Researcher: What surface does the nanobody cover on this target, an archaeal protein with a ribosomal eL8/eL30/eS12/Gadd45 domain?

Modeller: A patch of helices, strands and connecting loops, with hydrophobic side chains among lysines and glutamates. Only computation tells us the structures here, and whether a swap strengthens, weakens or maintains binding.

Researcher: The target sequence is MSVEQLKKALKEEKCTFGLDETVKNLKRGKASTVFLATDCKASVREKIIYYKKLGKLNVIELEINGHEVGALSKKQFSVSVLSF

The starting nanobody is QVQLQESGGGLVAAGGSLRLSCAASGNISSIKVMGWYRQAPGKERELVASIRRVLPPIYADSVKGRFTISRDNAKNTVYLAMASLKPEDTAVYYCAAVDQALYGLGLRNPEEYKYWGQGTQVTVSS

In silico complex, binder last:
């Protein structure tokens, strides 16, 4: 379910990859949805949850790890955080 | 050009439910974002809910948990299911759309939306 949603979003929307760029866009008000891989580090998850608590962010927990997310996104590296 | 037509408004008792519909016509293949805004007398137009084609919708805090926006991309129609209605939900409800991608707070900014419907009145009696 959530993986299929990510596949569709990657096809139709501009995606930001990684924590650093995601936080940058969240601070600028340029993202409203974040996907997290299963192996996303606790410290990363805590940062994202802060923005979720402000009520301006949807957070979707994926059923796949960052390696699988990277492959799905046609990246040569693991991706534990994506944003839209 | 895109034209939006709302329907489903009316008078309902507090605690009741209504379902609004908004049909888009014209150059509908270009529509990226659709949403609902409302305006009560003497107040500014405010976000109710906004939805992109494939990503989860966003809601105003005042309606979260009570209202559900959904979108039929094949029909370019957006719906607003309203439950547990309160007198403070009384307003003219407007459908809005835009043919450009919006991100983050842009989804909540009525000035970003290019196309607007005529509005449908929702009145919730106590």
């Amino acid at each position: 379910m959530s993986v299929e949603q990510l596949k569709k979003a990657l096809k139709e929307e501009k995606c930001t990859f990684g924590l650093d760029e995601t936080v940058k866009n969240l601070k600028r008000g340029k993202a409203s949805t974040v996907f997290l891989a299963t192996d996303c580090k606790a410290s990363v998850r805590e940062k994202i949850i802060y923005y979720k608590k402000l009520g301006k962010l949807n957070v979707i927990e994926l059923e796949i790890n960052g390696h699988e997310v990277g492959a799905l996104s046609k990246k040569q590296f693991s991706v534990s955080v994506l944003s839209f | 050009q895109v034209q939006l037509q709302e329907s489903g408004g009316g008078l309902v008792a507090a605690g009741g439910s209504l379902r609004l519909s908004c049909a888009a016509s014209g150059n509908i293949s270009s529509i990226k974002v659709m949403g609902w805004y409302r305006q009560a007398p003497g107040k500014e137009r405010e976000l109710v809910a906004s939805i992109r084609r494939v990503l989860p919708p966003i809601y105003a805090d005042s309606v979260k948990g009570r209202f559900t926006i959904s979108r039929d991309n094949a029909k370019n129609t957006v719906y607003l299911a309203m439950a547990s209605l309160k007198p403070e939900d009384t307003a003219v409800y407007y459908c809005a759309a835009v043919d450009q991608a919006l991100y983050g707070l842009g989804l909540r900014n009525p000035e970003e939306y290019k196309y607007w419907g005529q509005g449908t009145q929702v009145t919730v009696s106590s």

Numbering is sequential along each chain, with no antibody scheme. What does P to S at position 56, in the binder's CDR2, do?

Modeller: The starting design has no reliable pose, so the proline has no assignable contacts. The variant is a poorer predicted binder. Its placement is just as uncertain, leaving the cause open.

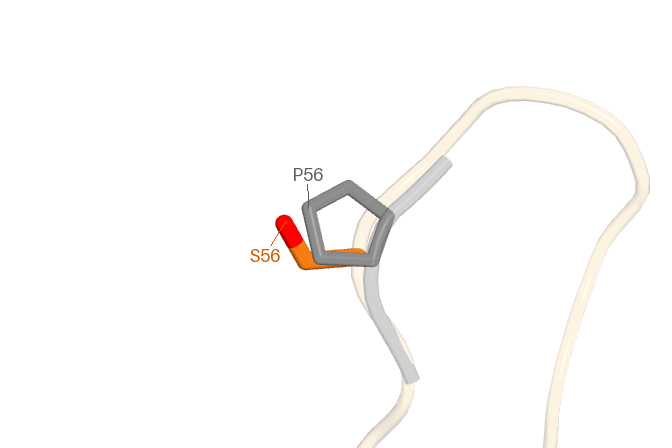
P to S at position 56, with no target residue near enough to draw; close-ups show old side chains gray, new ones orange and target residues blue. These views use one predicted model apiece and draw its polar contacts as dashes; the text goes by what most predictions agree on, which may be fewer bonds.

Researcher: What about L to Y at position 55 in CDR2, with Y to N at position 103 in CDR3?

Modeller: Neither old residue has known partners. The pair is predicted to be harmful. There is still no dependable pose to explain why, so the starting sequence remains the working design.

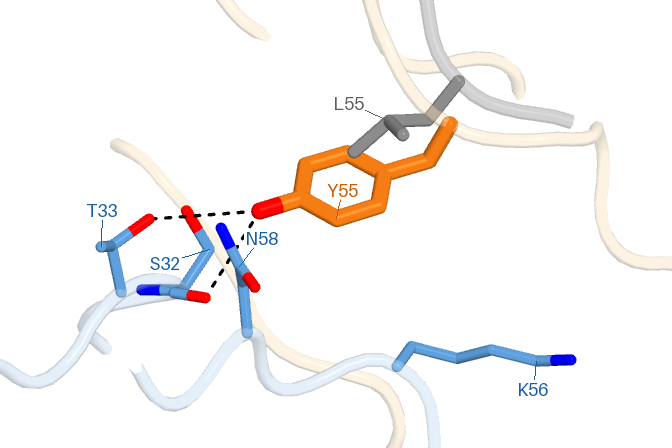
L to Y at position 55, with target S32, T33, K56 and N58.

Researcher: And Q to N at position 100, in CDR3?

Modeller: The glutamine's contacts are likewise unknown. This variant is a better predicted binder and becomes the working design. The complex now has a usable pose, but the shorter amide makes no consistent target contact, so any effect is probably indirect.

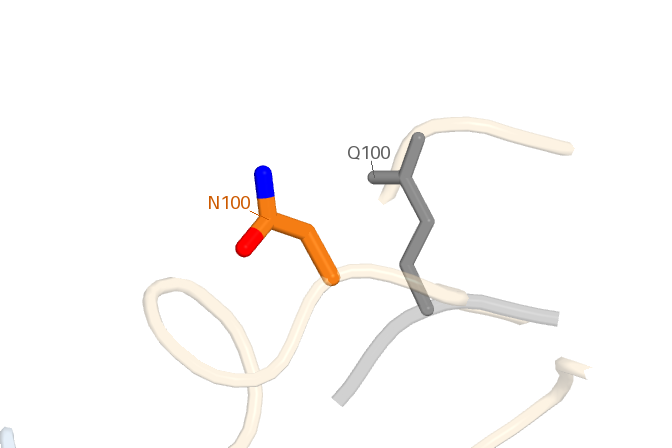
Q to N at position 100, with no target residue near enough to draw.

Researcher: Suppose we combine R to Q at position 52 in CDR2 with L to M at position 105 in CDR3.

Modeller: Binder R52 forms a salt bridge with target E13, hydrogen bonds to S32 and the F84 backbone, and rests against F84. Binder L105 grazes target G29, K30 and A31. The combination is predicted to be very harmful, and the pose becomes unreliable. Neutral glutamine cannot keep the salt bridge, a plausible cause, though the methionine may contribute.

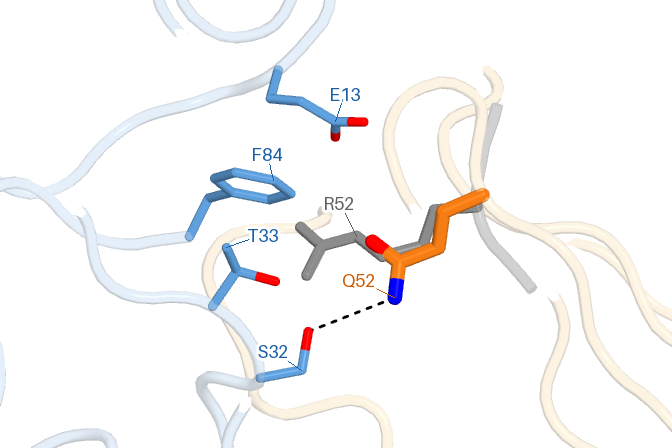
R to Q at position 52, with target E13, S32, T33 and F84.

Researcher: How does R to Y at position 108, in CDR3, fare?

Modeller: The arginine hydrogen bonds to the backbone of target G55. Tyrosine gives a better predicted binder and joins the working design. It lies against target S32, G55, K56 and L57 and hydrogen bonds to the N58 backbone. CDR2 contacts shift, and binder L105 gains a backbone hydrogen bond to target S32. A neutral ring may suit this lysine-bearing surface better than another positive charge.

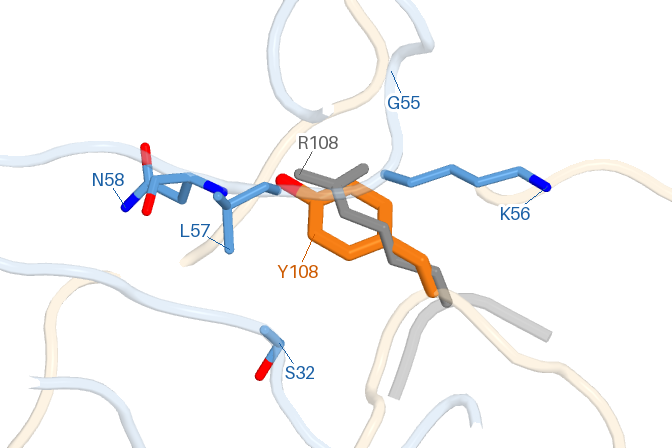
R to Y at position 108, with target S32, G55, K56, L57 and N58.

Researcher: What happens with G to S at position 104, in CDR3?

Modeller: The glycine only brushes target K30. The swap is predicted to be harmful. Serine merely skims target K14 and K30, while binder I58 loses its packing against target N58, so the added side chain seems to bring little in return.

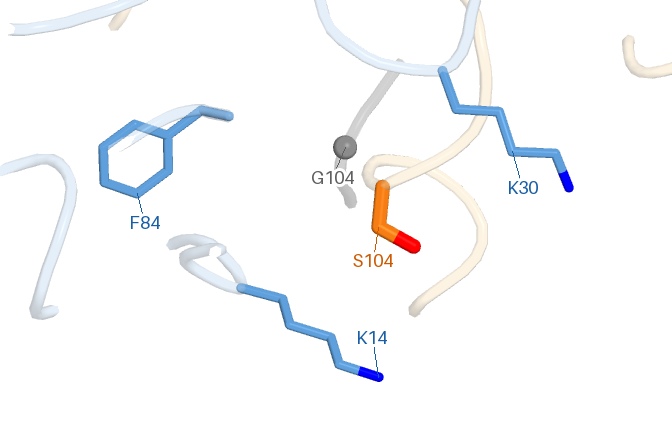
G to S at position 104, with target K14, K30 and F84.

Researcher: Take I to L at position 58 in CDR2, plus G to A at position 106 in CDR3.

Modeller: Binder I58 sits against target N58, and binder G106 lightly touches target G29, K30 and A31. Together the swaps make a much poorer predicted binder. No trustworthy pose remains, and this pair alone cannot show which swap matters.

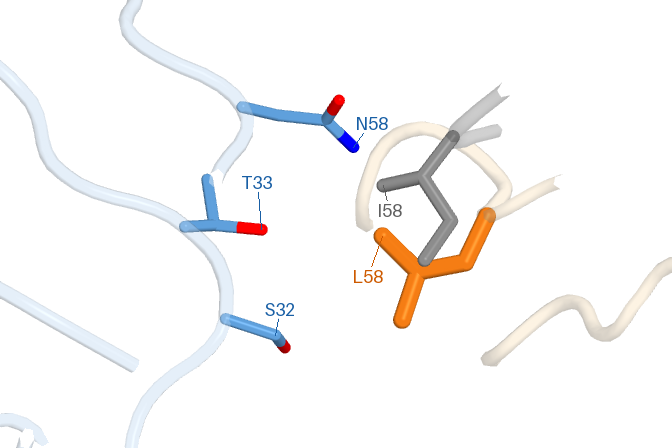
I to L at position 58, with target S32, T33 and N58.

Researcher: What about R to Y at position 52?

Modeller: Here the arginine pairs with target E13 and hydrogen bonds to S32. Tyrosine is predicted to be very harmful, and the binder has no settled placement. Like glutamine, it lacks the positive charge, which suggests that the salt bridge anchors the complex.

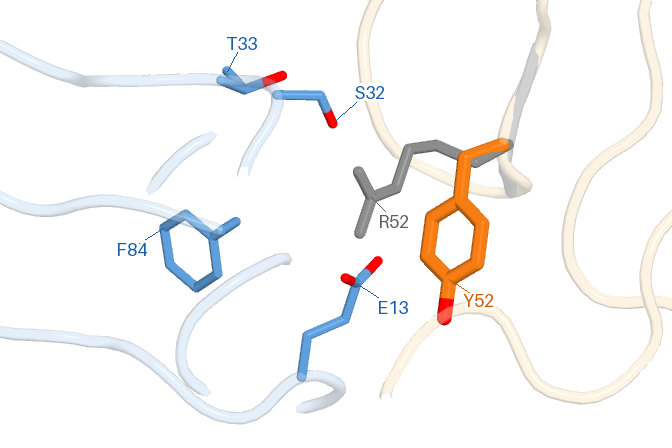
R to Y at position 52, with target E13, S32, T33 and F84.

Researcher: And I to L at position 58 together with G to S at position 104?

Modeller: The isoleucine contacts target N58, and the glycine grazes target K30. This is a poorer predicted binder. Serine now leans on target K30 and hydrogen bonds to its backbone, but leucine makes only glancing contacts. Binder Y108 leaves target S32 and L57, and binder L105 loses its bond to S32. Those losses may outweigh the new contacts.

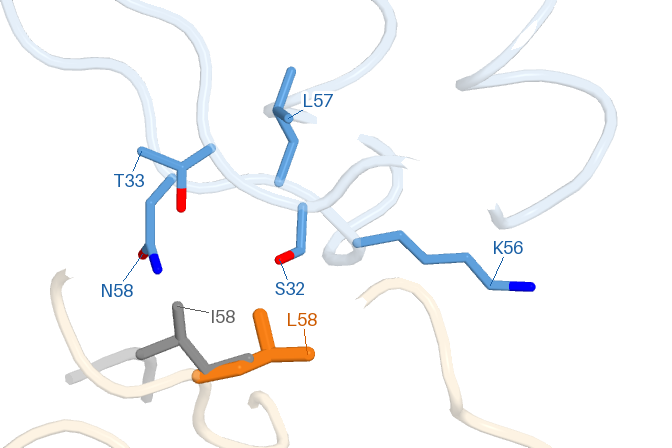
I to L at position 58, with target S32, T33, K56, L57 and N58.

Researcher: What does I to L at position 58 do alone?

Modeller: Again the starting point is isoleucine against target N58. By itself the swap is predicted to be harmful. Leucine settles against target K56 and L57 instead, binder Y108 loses L57, and binder L105 loses its bond to target S32. Moving the side chain's branch point may disturb the neighbouring CDR3.

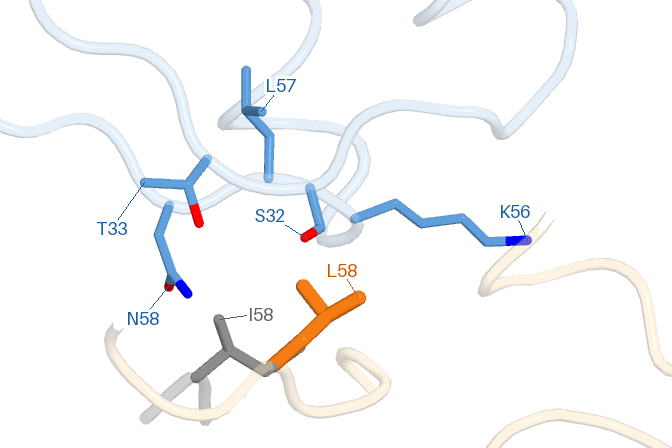
I to L at position 58, with target S32, K56, L57 and N58.

Researcher: Consider Y to F at position 103 with E to D at position 112, both in CDR3.

Modeller: Binder Y103 has no lasting target contact, while binder E112 forms a salt bridge with target K30. The result is a poorer predicted binder. Phenylalanine lies against target K14 and K30, but aspartate holds no stable contact, and binder L105 and Y108 lose contacts with target S32. The missing salt bridge may matter, though the two swaps cannot be separated.

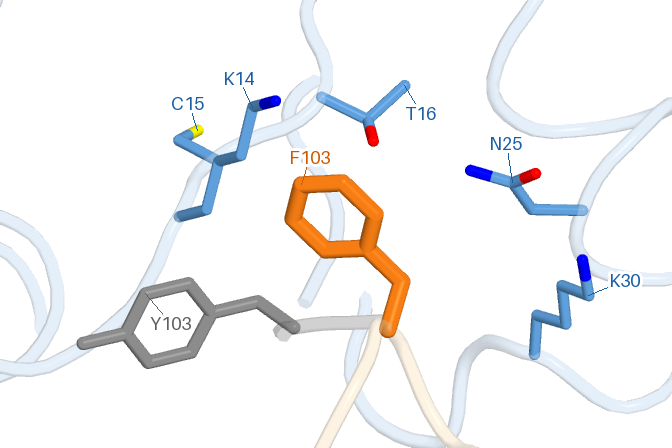
Y to F at position 103, with target K14, N25 and K30.

Researcher: How about G to A at position 106 on its own?

Modeller: The glycine just reaches target G29, K30 and A31. One added methyl group is predicted to be very harmful, leaving no reliable pose. The loop may need glycine's small size or backbone freedom, and this swap could account for much of the earlier drop when it accompanied leucine.

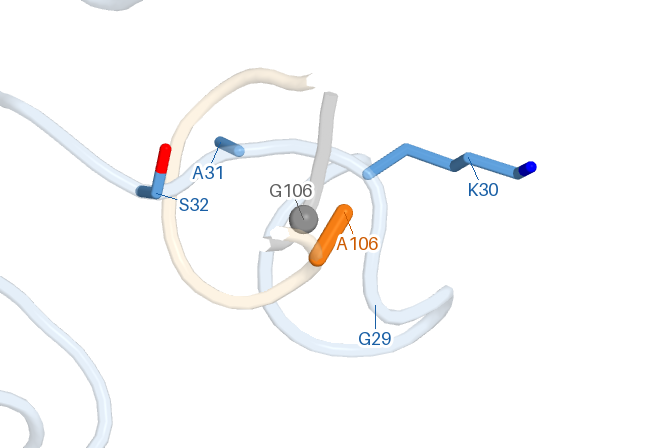
G to A at position 106, with target G29, K30, A31 and S32.

Researcher: And I to Y at position 58?

Modeller: The isoleucine rests on target N58. With tyrosine, the design is a much poorer predicted binder, and its pose is uncertain. Since even leucine is disfavored, the site probably depends on isoleucine's particular shape.

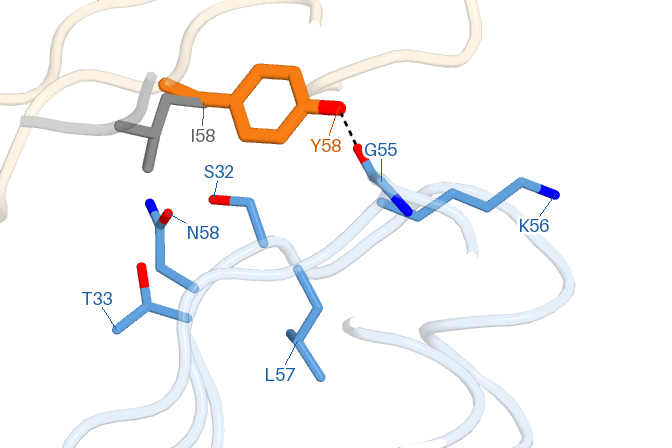
I to Y at position 58, with target S32, K56, L57 and N58.

Researcher: What follows from L to G at position 107, in CDR3, with E to D at position 112?

Modeller: Binder L107 lies against target S32, and binder E112 pairs with target K30. This variant is a much better predicted binder, and both swaps enter the working design. The glycine's backbone hydrogen bonds to that of target K30, while aspartate packs against the lysine and keeps the salt bridge. Framework L47 gains contact with target K56, and binder L55 with target T33. Removing leucine may let the loop lie closer and bring the shorter acid within reach, but neither swap is isolated.

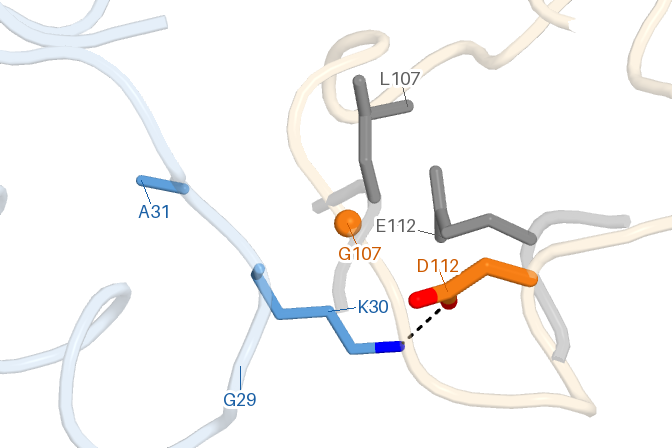
L to G at position 107 and E to D at position 112, with target G29, K30 and A31.

Researcher: In this background, what does G to S at position 104 do?

Modeller: The glycine now has no regular target contact. The swap is predicted to be harmless, with no clear gain, so glycine stays. Serine hydrogen bonds to the backbone of target K30, showing that an extra bond need not improve a prediction. Tolerance here seems to depend on the surrounding loop.

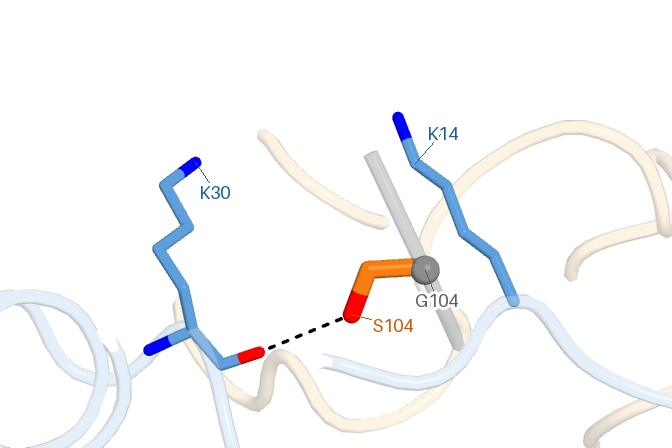
G to S at position 104, with target K14 and K30.

Researcher: What about I to D at position 58?

Modeller: In the current pose the isoleucine touches target S32. Aspartate is predicted to be very harmful, and the complex loses its defined arrangement. A short, charged side chain presumably cannot reproduce isoleucine's fit, despite target K56 being nearby.

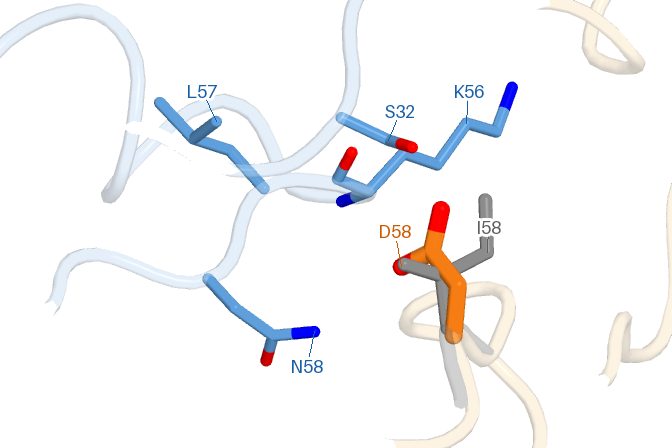
I to D at position 58, with target S32, K56, L57 and N58.

Researcher: And G to A at position 106, now that its neighbour is glycine?

Modeller: The backbone of binder G106 hydrogen bonds to target S32. Alanine again gives a much poorer predicted binder. It presses on target K30, A31 and S32 without that bond, and binder Y108 loses its backbone bond to target G29. The methyl group probably keeps the loop from seating properly.

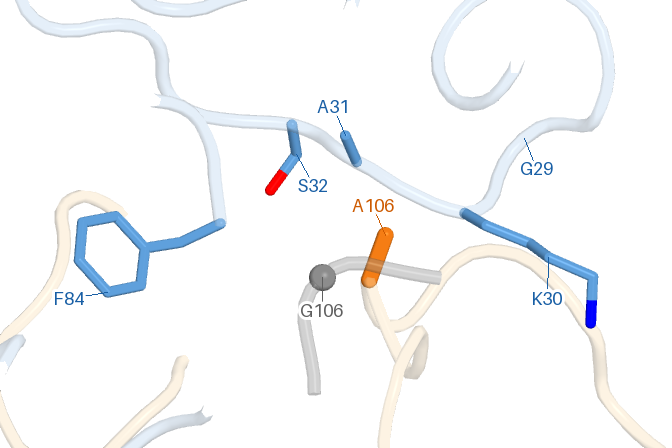
G to A at position 106, with target K30, A31 and S32.

Researcher: What of Y to F at position 59 in CDR2, with Y to F at position 108?

Modeller: Binder Y59 brushes target K56. Binder Y108 lies against target G29, S32 and K56 and shares a backbone hydrogen bond with G29. Removing both hydroxyls is predicted to be very harmful. F108 keeps the backbone bond but loses the packing, F59 has no persistent contact, and binder L105 leaves target E13. The hydroxyls may help position the rings, though either swap could be responsible.

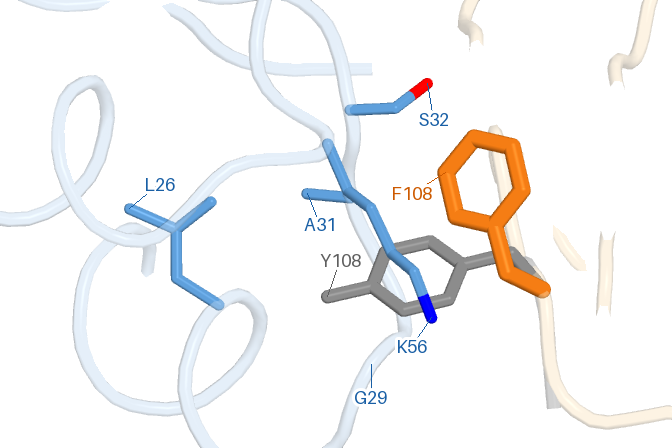
Y to F at position 108, with target G29, S32 and K56.

Researcher: Which design is best overall?

Modeller: The one carrying N100, G107, Y108 and D112. It is a much better predicted binder than the start, with a moderately confident interface.

Its sequence is QVQLQESGGGLVAAGGSLRLSCAASGNISSIKVMGWYRQAPGKERELVASIRRVLPPIYADSVKGRFTISRDNAKNTVYLAMASLKPEDTAVYYCAAVDNALYGLGGYNPEDYKYWGQGTQVTVSS

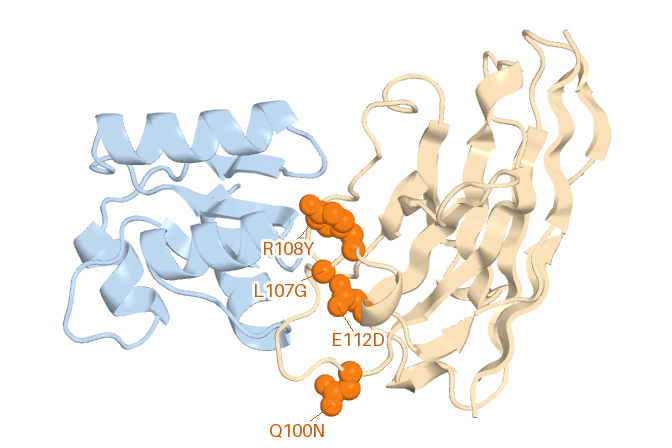
The final complex, target pale blue and binder pale orange, with side chains that differ from the start as orange spheres.

Researcher: So what does this target want from a binder?

Modeller: The predictions favor two charge pairs: binder R52 with target E13, and an acid at binder position 112 with target K30. Between them, they favor a CDR3 that hydrogen bonds along target R28 to S32, largely through backbone atoms. That means glycine at 106, glycine at 107 accompanied by aspartate at 112, and tyrosine at 108 against target G29, S32 and K56. Asparagine is preferred at 100, apparently indirectly.

In CDR2, isoleucine is favored at 58. Binder V54 and L55 supply hydrophobic packing, with L55 covering target A9, T33, F35 and F84, though neither is varied alone. The predictions argue against removing the charge at 52, adding even a methyl at 106, putting leucine, tyrosine or aspartate at 58, and stripping the hydroxyls from 59 and 108 together.